# Nanobody substitutions against UPF0102 protein A3E39_00830

A cysteine, the only one in the target sequence, lies on a strand at the site examined here, among helical and loop residues. The target was UPF0102 protein A3E39_00830 from Bacteria candidate phyla, and the binder was a 120-residue nanobody (VHH). Nothing was tested at the bench: all structures and binding effects are computed predictions.

Target sequence: MTQERRDLGARGEDLAADFFVKRGFRVIAKNWRCRAGEIDLVVLKGVDLRVIEVKTRKSLGAGYPEEAVTNRKLDHMEAVIVDFLEHHPGLPEDVHFDVLAIVIAPTGVPSFRYIPDIE

Starting nanobody: QVQLVESGGGLVQAGGSLRLSCAASGSIFRIIRMGWYRQAPGKQREVVATSLGGRNKKYADSVKGRFTISRDNDKNTVDLQMNNLKPEDTADYYCRASVYRGGEGPEPYWGQGTQVTVSS

Structure prediction before any mutation:
Amino acid sequence: MTQERRDLGARGEDLAADFFVKRGFRVIAKNWRCRAGEIDLVVLKGVDLRVIEVKTRKSLGAGYPEEAVTNRKLDHMEAVIVDFLEHHPGLPEDVHFDVLAIVIAPTGVPSFRYIPDIE
Amino acid sequence: QVQLVESGGGLVQAGGSLRLSCAASGSIFRIIRMGWYRQAPGKQREVVATSLGGRNKKYADSVKGRFTISRDNDKNTVDLQMNNLKPEDTADYYCRASVYRGGEGPEPYWGQGTQVTVSS
């Protein structure tokens, strides 16, 4: 992975965190990892706990990055969140899995497509 | 290494009930998500009900209020209690489990399926 791709991914995750904070969520975790995999973002508002897959692309194509999550990817995200909840007692047990697709224009202006409840 | 075996299918009259059971055996550290899927002839396989970690239960809209999923973590089983069955519930029902065996991550396993037929 090139430095430019790592920089784009890191910026996308920061934009995603800001997106949810502006909507009243608290960021509980960013880039949390265990042996089963990693998750990009975990956010909480009251009892509304969401795990966010962040997909970021520069505007070089015909739209947003692929928004679908494969069953295999979802299985990995689920294993990680189960492990995460064991390390964070007191969080809500009902978990939602979402995608946030981000396109960054050549001007640097981001656009968002939010897809809740992908399971 | 991991096997899923379904049981409990059969023929039942509309309005009746059936209980499906799926038992997982083999080299299992933890089962993450277990669930039931179904496929009617000529249709795509669809999710019926799933249980993440034994607590977070989700149901297809078409079965809410009629079906109940439950897990027994000691026996590594997942059951589907199907009440008030309708002819449109007729399908092959498949158990799926996402199983973490340790190491790099969980892997999906499917059972061979059990047929449910609901007569008018």

Residues are numbered sequentially along each chain, not by an antibody scheme. Each variant was built on the best design so far, the incumbent, and compared with it. The starting nanobody had no reliably modelled pose.

## 1. R33E and P106Y

Applying R33E in CDR1 and P106Y in CDR3 lowered predicted binding. The pair reversed a charge and replaced a rigid proline with an aromatic ring. Neither design docked convincingly, so contacts could not explain the decline.

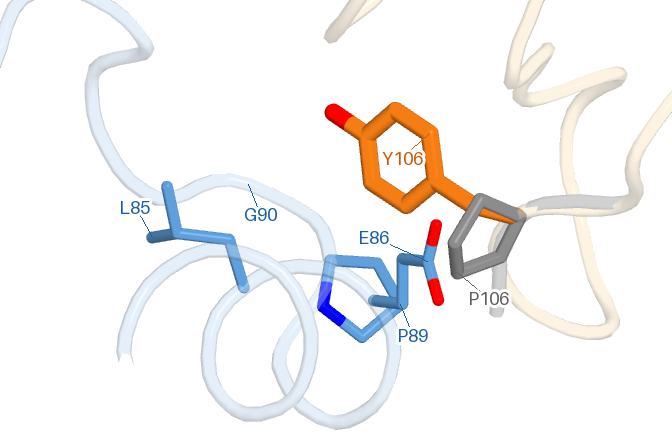
P106Y near target L85, E86, P89 and G90, with the old binder laid onto the new pose, the old side chain gray, the new one orange and target residues blue. Here and below, any dashes link polar atoms that lie close in one sampled model; a bond that most other predictions lack is treated as absent in the text.

## 2. R55Y and P106L

The mutant carrying R55Y in CDR2 and P106L showed enhanced predicted binding and became the incumbent. A defined pose emerged, with binder Y55 against target L85 and E93, and binder L106 against target D75. Both side chains offered nonpolar surface to helical residues, which plausibly settled the complex, though their shares could not be separated here.

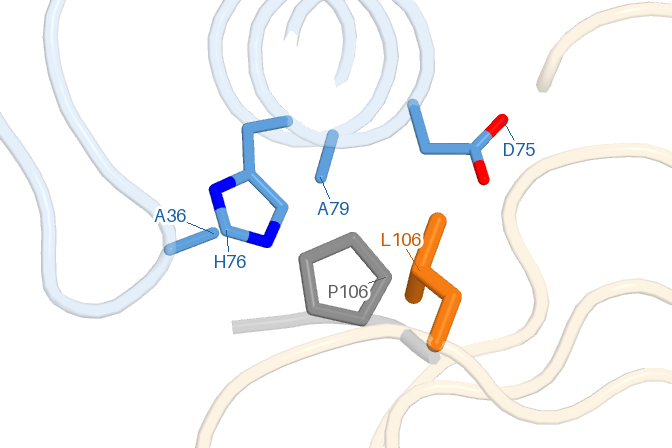
P106L beside target A36, D75, H76 and A79.

## 3. F29E

With F29E in CDR1, the binder likely ranked above the incumbent, and the substitution was kept. The phenylalanine had made no lasting contact, whereas the glutamate formed a salt bridge with R35 in a target loop. Binder R30 lost its bridge to target D83, but binder R33 settled against target E78, R96 bridged to target D75, and S98 packed there too. The new charge pair may have favored this seating.

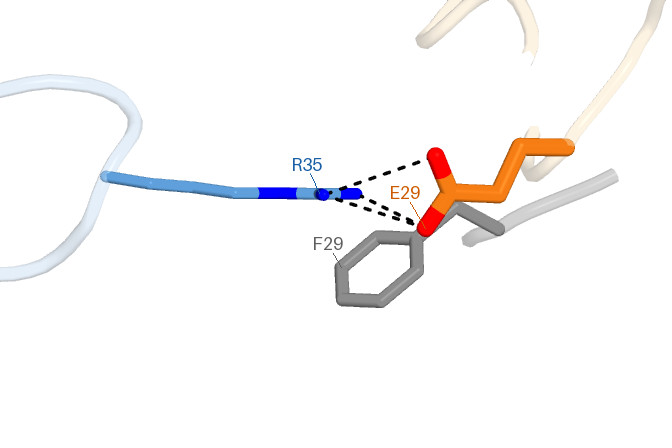
F29E beside target R35.

## 4. G54R and P108Y

With G54R in CDR2 and P108Y in CDR3 introduced, modelled affinity fell. Both original residues had only grazed the target. Now R54 formed a salt bridge with target E93, and Y108 packed against and hydrogen-bonded to target D75.

Binder R30 regained target D83, R33 bridged to target E119, and N56 made a backbone hydrogen bond with target E93. However, the R33 packing and the R96 and S98 contacts from variant 3 disappeared. The bulkier residues apparently won contacts at the cost of a better arrangement.

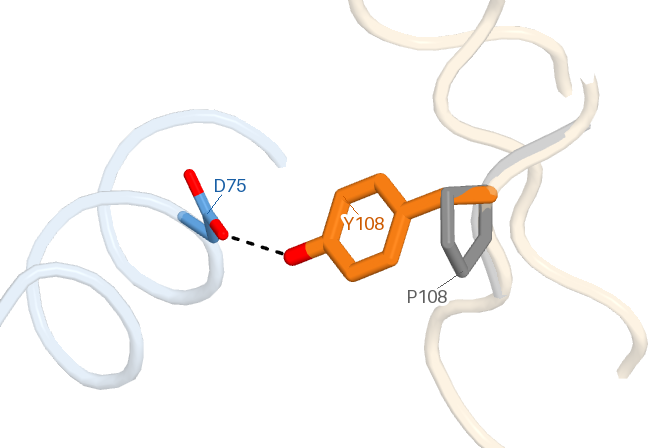
P108Y beside target D75, with the old binder laid onto the new pose.

## 5. Y55Q

Next came Y55Q, and predicted affinity worsened sharply. The incumbent's tyrosine lay against target V82, L85 and E93, while glutamine kept only E93. Binder E107 also lost its salt bridge to target R72. This lone substitution suggested that covering the hydrophobic V82 and L85 mattered greatly, a job poorly suited to a polar amide.

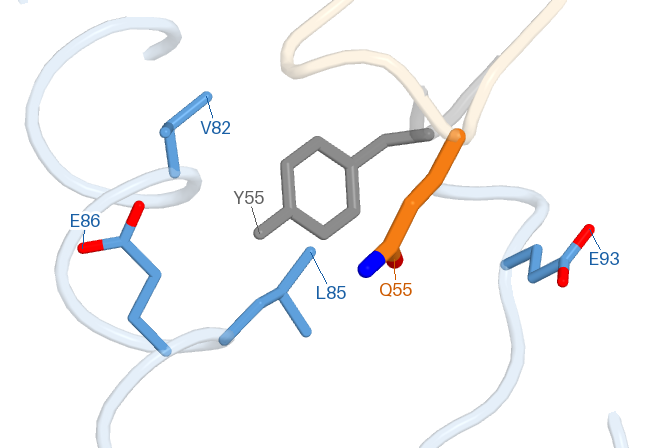
Y55Q among target V82, L85, E86 and E93.

## 6. R33T and L106Q

When R33T and L106Q were applied, predicted binding went down steeply. Binder R33 had packed and formed a salt bridge with target E78, and L106 had rested on target D75 and H76. With the positive charge gone and the leucine exchanged for a polar residue, no dependable pose remained. Either change could have been responsible.

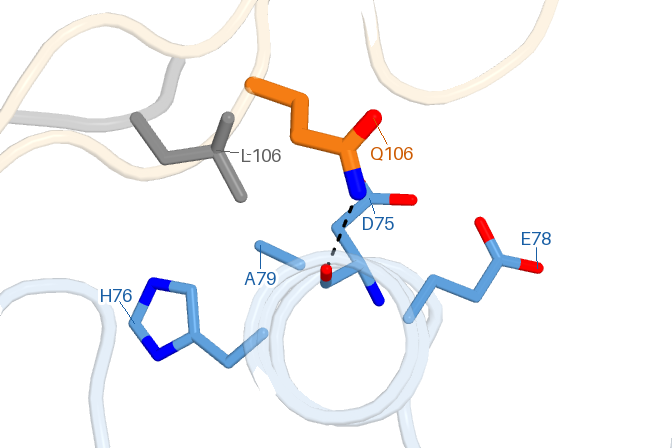
L106Q near target D75, H76, E78 and A79.

## 7. R33E and L52P

The R33E and L52P mutant had greatly diminished predicted binding and could not be placed reliably. Glutamate at position 33 would be expected to repel target E78, the arginine's former partner. Proline removed a CDR2 leucine that had packed against target E78 and V82, and may also have strained the backbone.

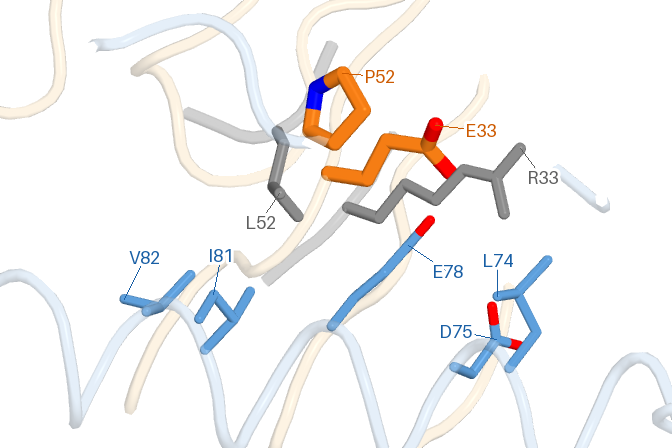
R33E and L52P near target L74, D75, E78, I81 and V82.

## 8. Y55H and Y100S

With Y55H and the CDR3 substitution Y100S, the binder likely ranked far below the incumbent. Binder Y55 had covered target V82, L85 and E93, and Y100 had leaned on target R35 and A36. Smaller, more polar residues presumably weakened packing at one or both patches, and the pose became uncertain.

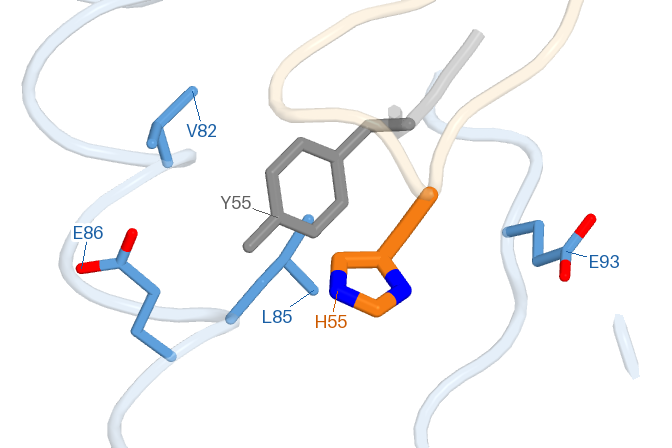
Y55H near target V82, L85, E86 and E93.

## 9. R33N and L106H

Once R33N and L106H were introduced, computed affinity fell. Asparagine still packed against target E78 but replaced the salt bridge with a hydrogen bond. Histidine retained target D75 and H76 and added A79. Elsewhere, binder Y100 left target A36 and binder E107 lost target R72. The retained packing may explain why this pair cost less than variant 6, made at the same positions.

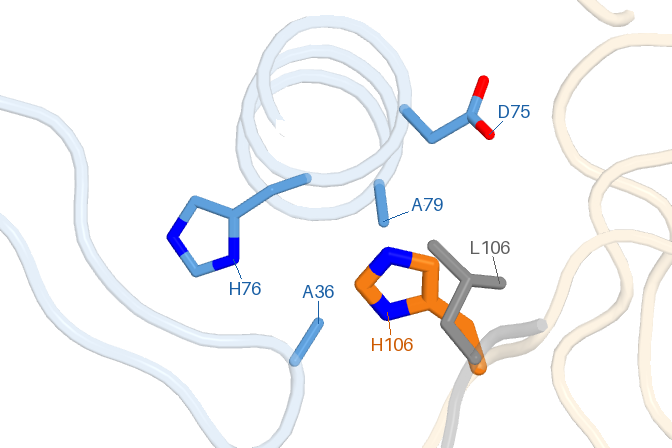
L106H beside target A36, D75, H76 and A79.

## 10. L106V

L106V was tried alone, and predicted affinity worsened. Valine touched the same target residues as leucine, D75 and H76. Binder S98 came away from D75, while the backbone bond between binder N56 and target E93 returned. Hydrophobic character alone seemed insufficient, and leucine's extra reach probably gave the better fit.

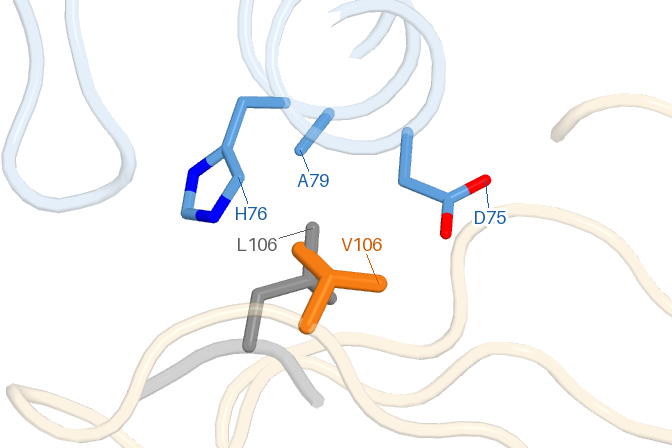
L106V beside target D75, H76 and A79.

## 11. E29F and E107Q

Applying E29F together with E107Q in CDR3 reduced predicted binding. The binder's two glutamates had formed salt bridges with target R35 and R72, respectively, and neither neutral replacement held a stable contact. This agreed with variant 3 on position 29, but left the separate worth of E107 unresolved.

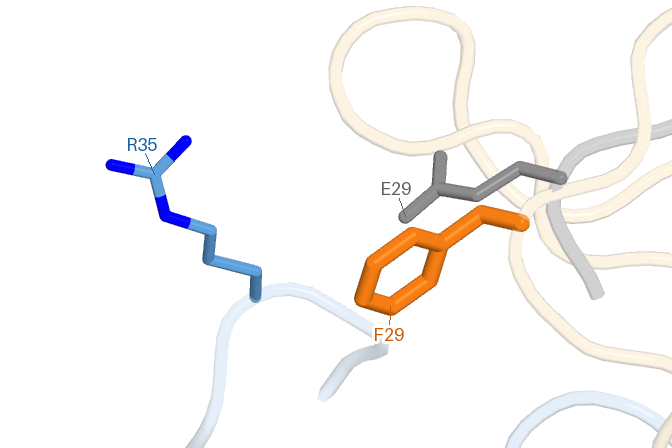
E29F near target R35.

## 12. L106T

The L106T mutant showed strongly diminished predicted binding. Threonine packed against and hydrogen-bonded to target D75 but gave up leucine's contact with H76, and the pose shifted. As in variant 4, binder R30 and N56 gained their links to target D83 and E93, while R33 lost its packing on target E78, and R96 and S98 lost target D75. Threonine is about the size of valine yet cost more, suggesting that a hydroxyl suited this spot poorly.

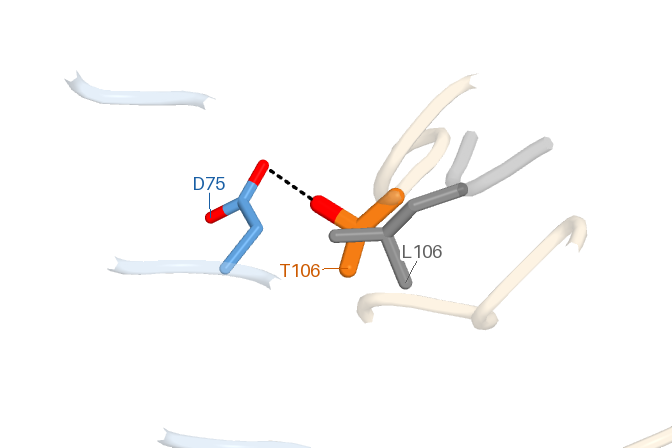
L106T beside target D75, with the old binder laid onto the new pose.

## 13. Y55R and L106S

With Y55R and L106S, the binder likely ranked far beneath the incumbent, and no credible pose was found. A charged chain replaced the ring over target V82 and L85, and a small polar residue replaced the leucine on target D75 and H76. Both losses of nonpolar surface probably contributed.

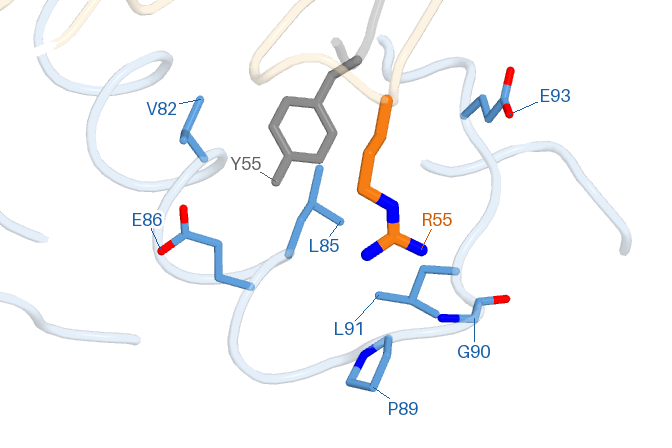
Y55R near target V82, L85, E86, P89, G90, L91 and E93.

## 14. Y55R and L106T

With Y55R and L106T introduced, modelled affinity dropped heavily. Threonine alone had been costly but had still allowed a defined pose, which vanished once arginine accompanied it. The nearby acidic target E93 apparently did not make a positive charge a substitute for tyrosine's packing.

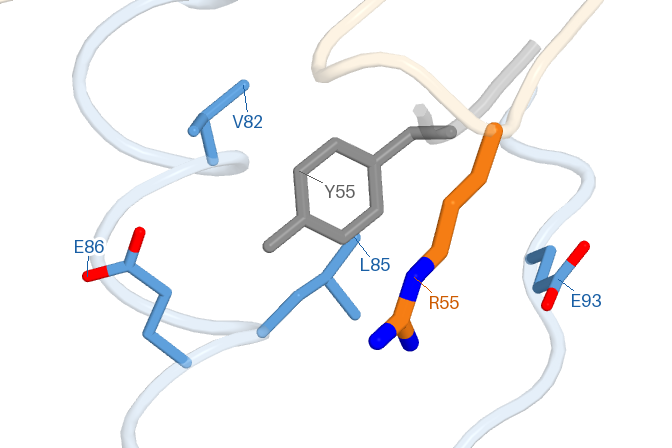
Y55R near target V82, L85, E86 and E93.

## 15. Y100D and L106F

Y100D and L106F followed, and predicted affinity worsened. Aspartate lost tyrosine's packing on target R35 and A36 and found no steady partner, despite that arginine's opposite charge. Phenylalanine kept target D75 and H76 and reached A79. Binder N56 gained its backbone bond to target E93, but the R33, R96 and S98 contacts from variant 3 were lost again. The missing tyrosine, the larger residue at 106, or both could have unsettled the fit.

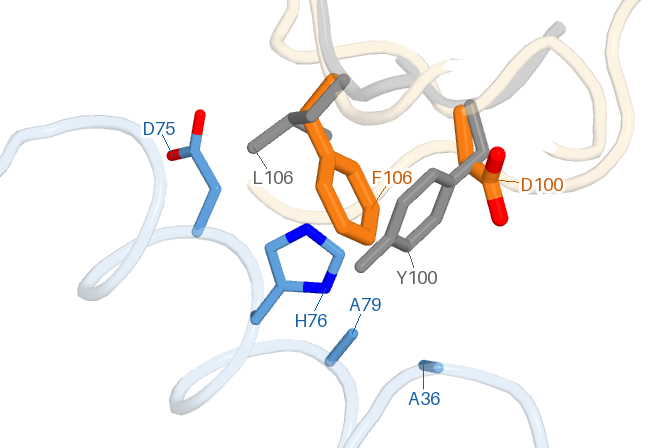
L106F and Y100D, with target A36, D75, H76 and A79 drawn and the old binder laid onto the new pose.

## 16. R33K and G54S

When R33K and G54S were applied, predicted binding went up greatly, and both were kept. Lysine preserved arginine's packing and salt bridge with target E78 and also bridged to target E119. Serine, like glycine, merely brushed target E93. Pairing one positive charge with both glutamates was a plausible source of the gain, but neither substitution was tested alone, and serine could have influenced the loop's shape.

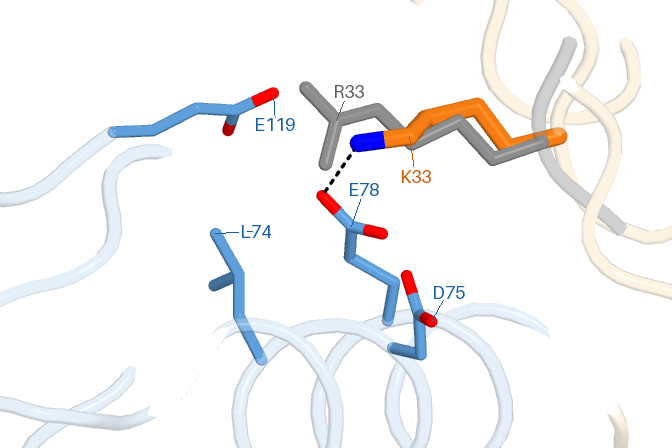
R33K among target L74, D75, E78 and E119.

## The resulting design

Variant 16 was the best overall, carrying F29E, R33K, G54S, R55Y and P106L. It had a confidently modelled interface and was predicted to bind far better than the start.

Final nanobody: QVQLVESGGGLVQAGGSLRLSCAASGSIERIIKMGWYRQAPGKQREVVATSLGSYNKKYADSVKGRFTISRDNDKNTVDLQMNNLKPEDTADYYCRASVYRGGEGLEPYWGQGTQVTVSS

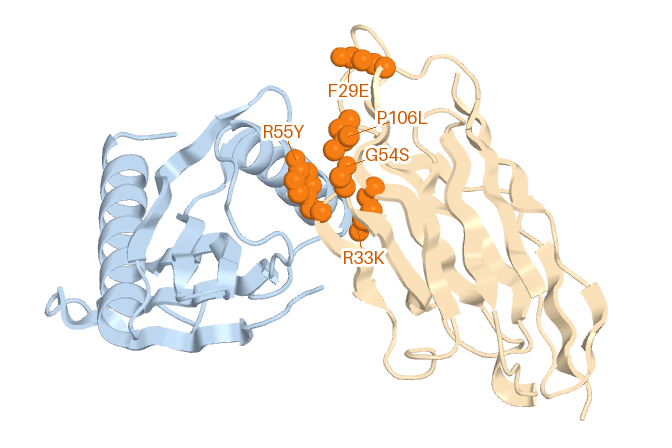
The whole final complex, with the target pale blue, the binder pale orange and the side chains that differ from the start as orange spheres.

## What the target wants from a binder

The predictions favored nonpolar packing flanked by matched charges. Binder position 55 did best with tyrosine over target V82 and L85, and position 106 with leucine against target D75 and H76. Binder L52 on target E78, V82 and F97, and Y100 on target R35 and A36, added packing, though each was replaced only alongside another change.

Among the charges, the models preferred glutamate at binder position 29 facing target R35, and a positive residue at 33 facing target E78, with lysine also reaching E119 in the best design. Binder R96, E107 and R30 completed the pattern opposite target D75, R72 and E86.

The predictions argued against polar replacements at 55, shorter or polar residues at 106, removing or reversing the charge at 33, and adding bulk at 54 and 108 together. New hydrogen bonds and salt bridges did not ensure a predicted gain, particularly when the binder lost its existing hold around target D75 and E78.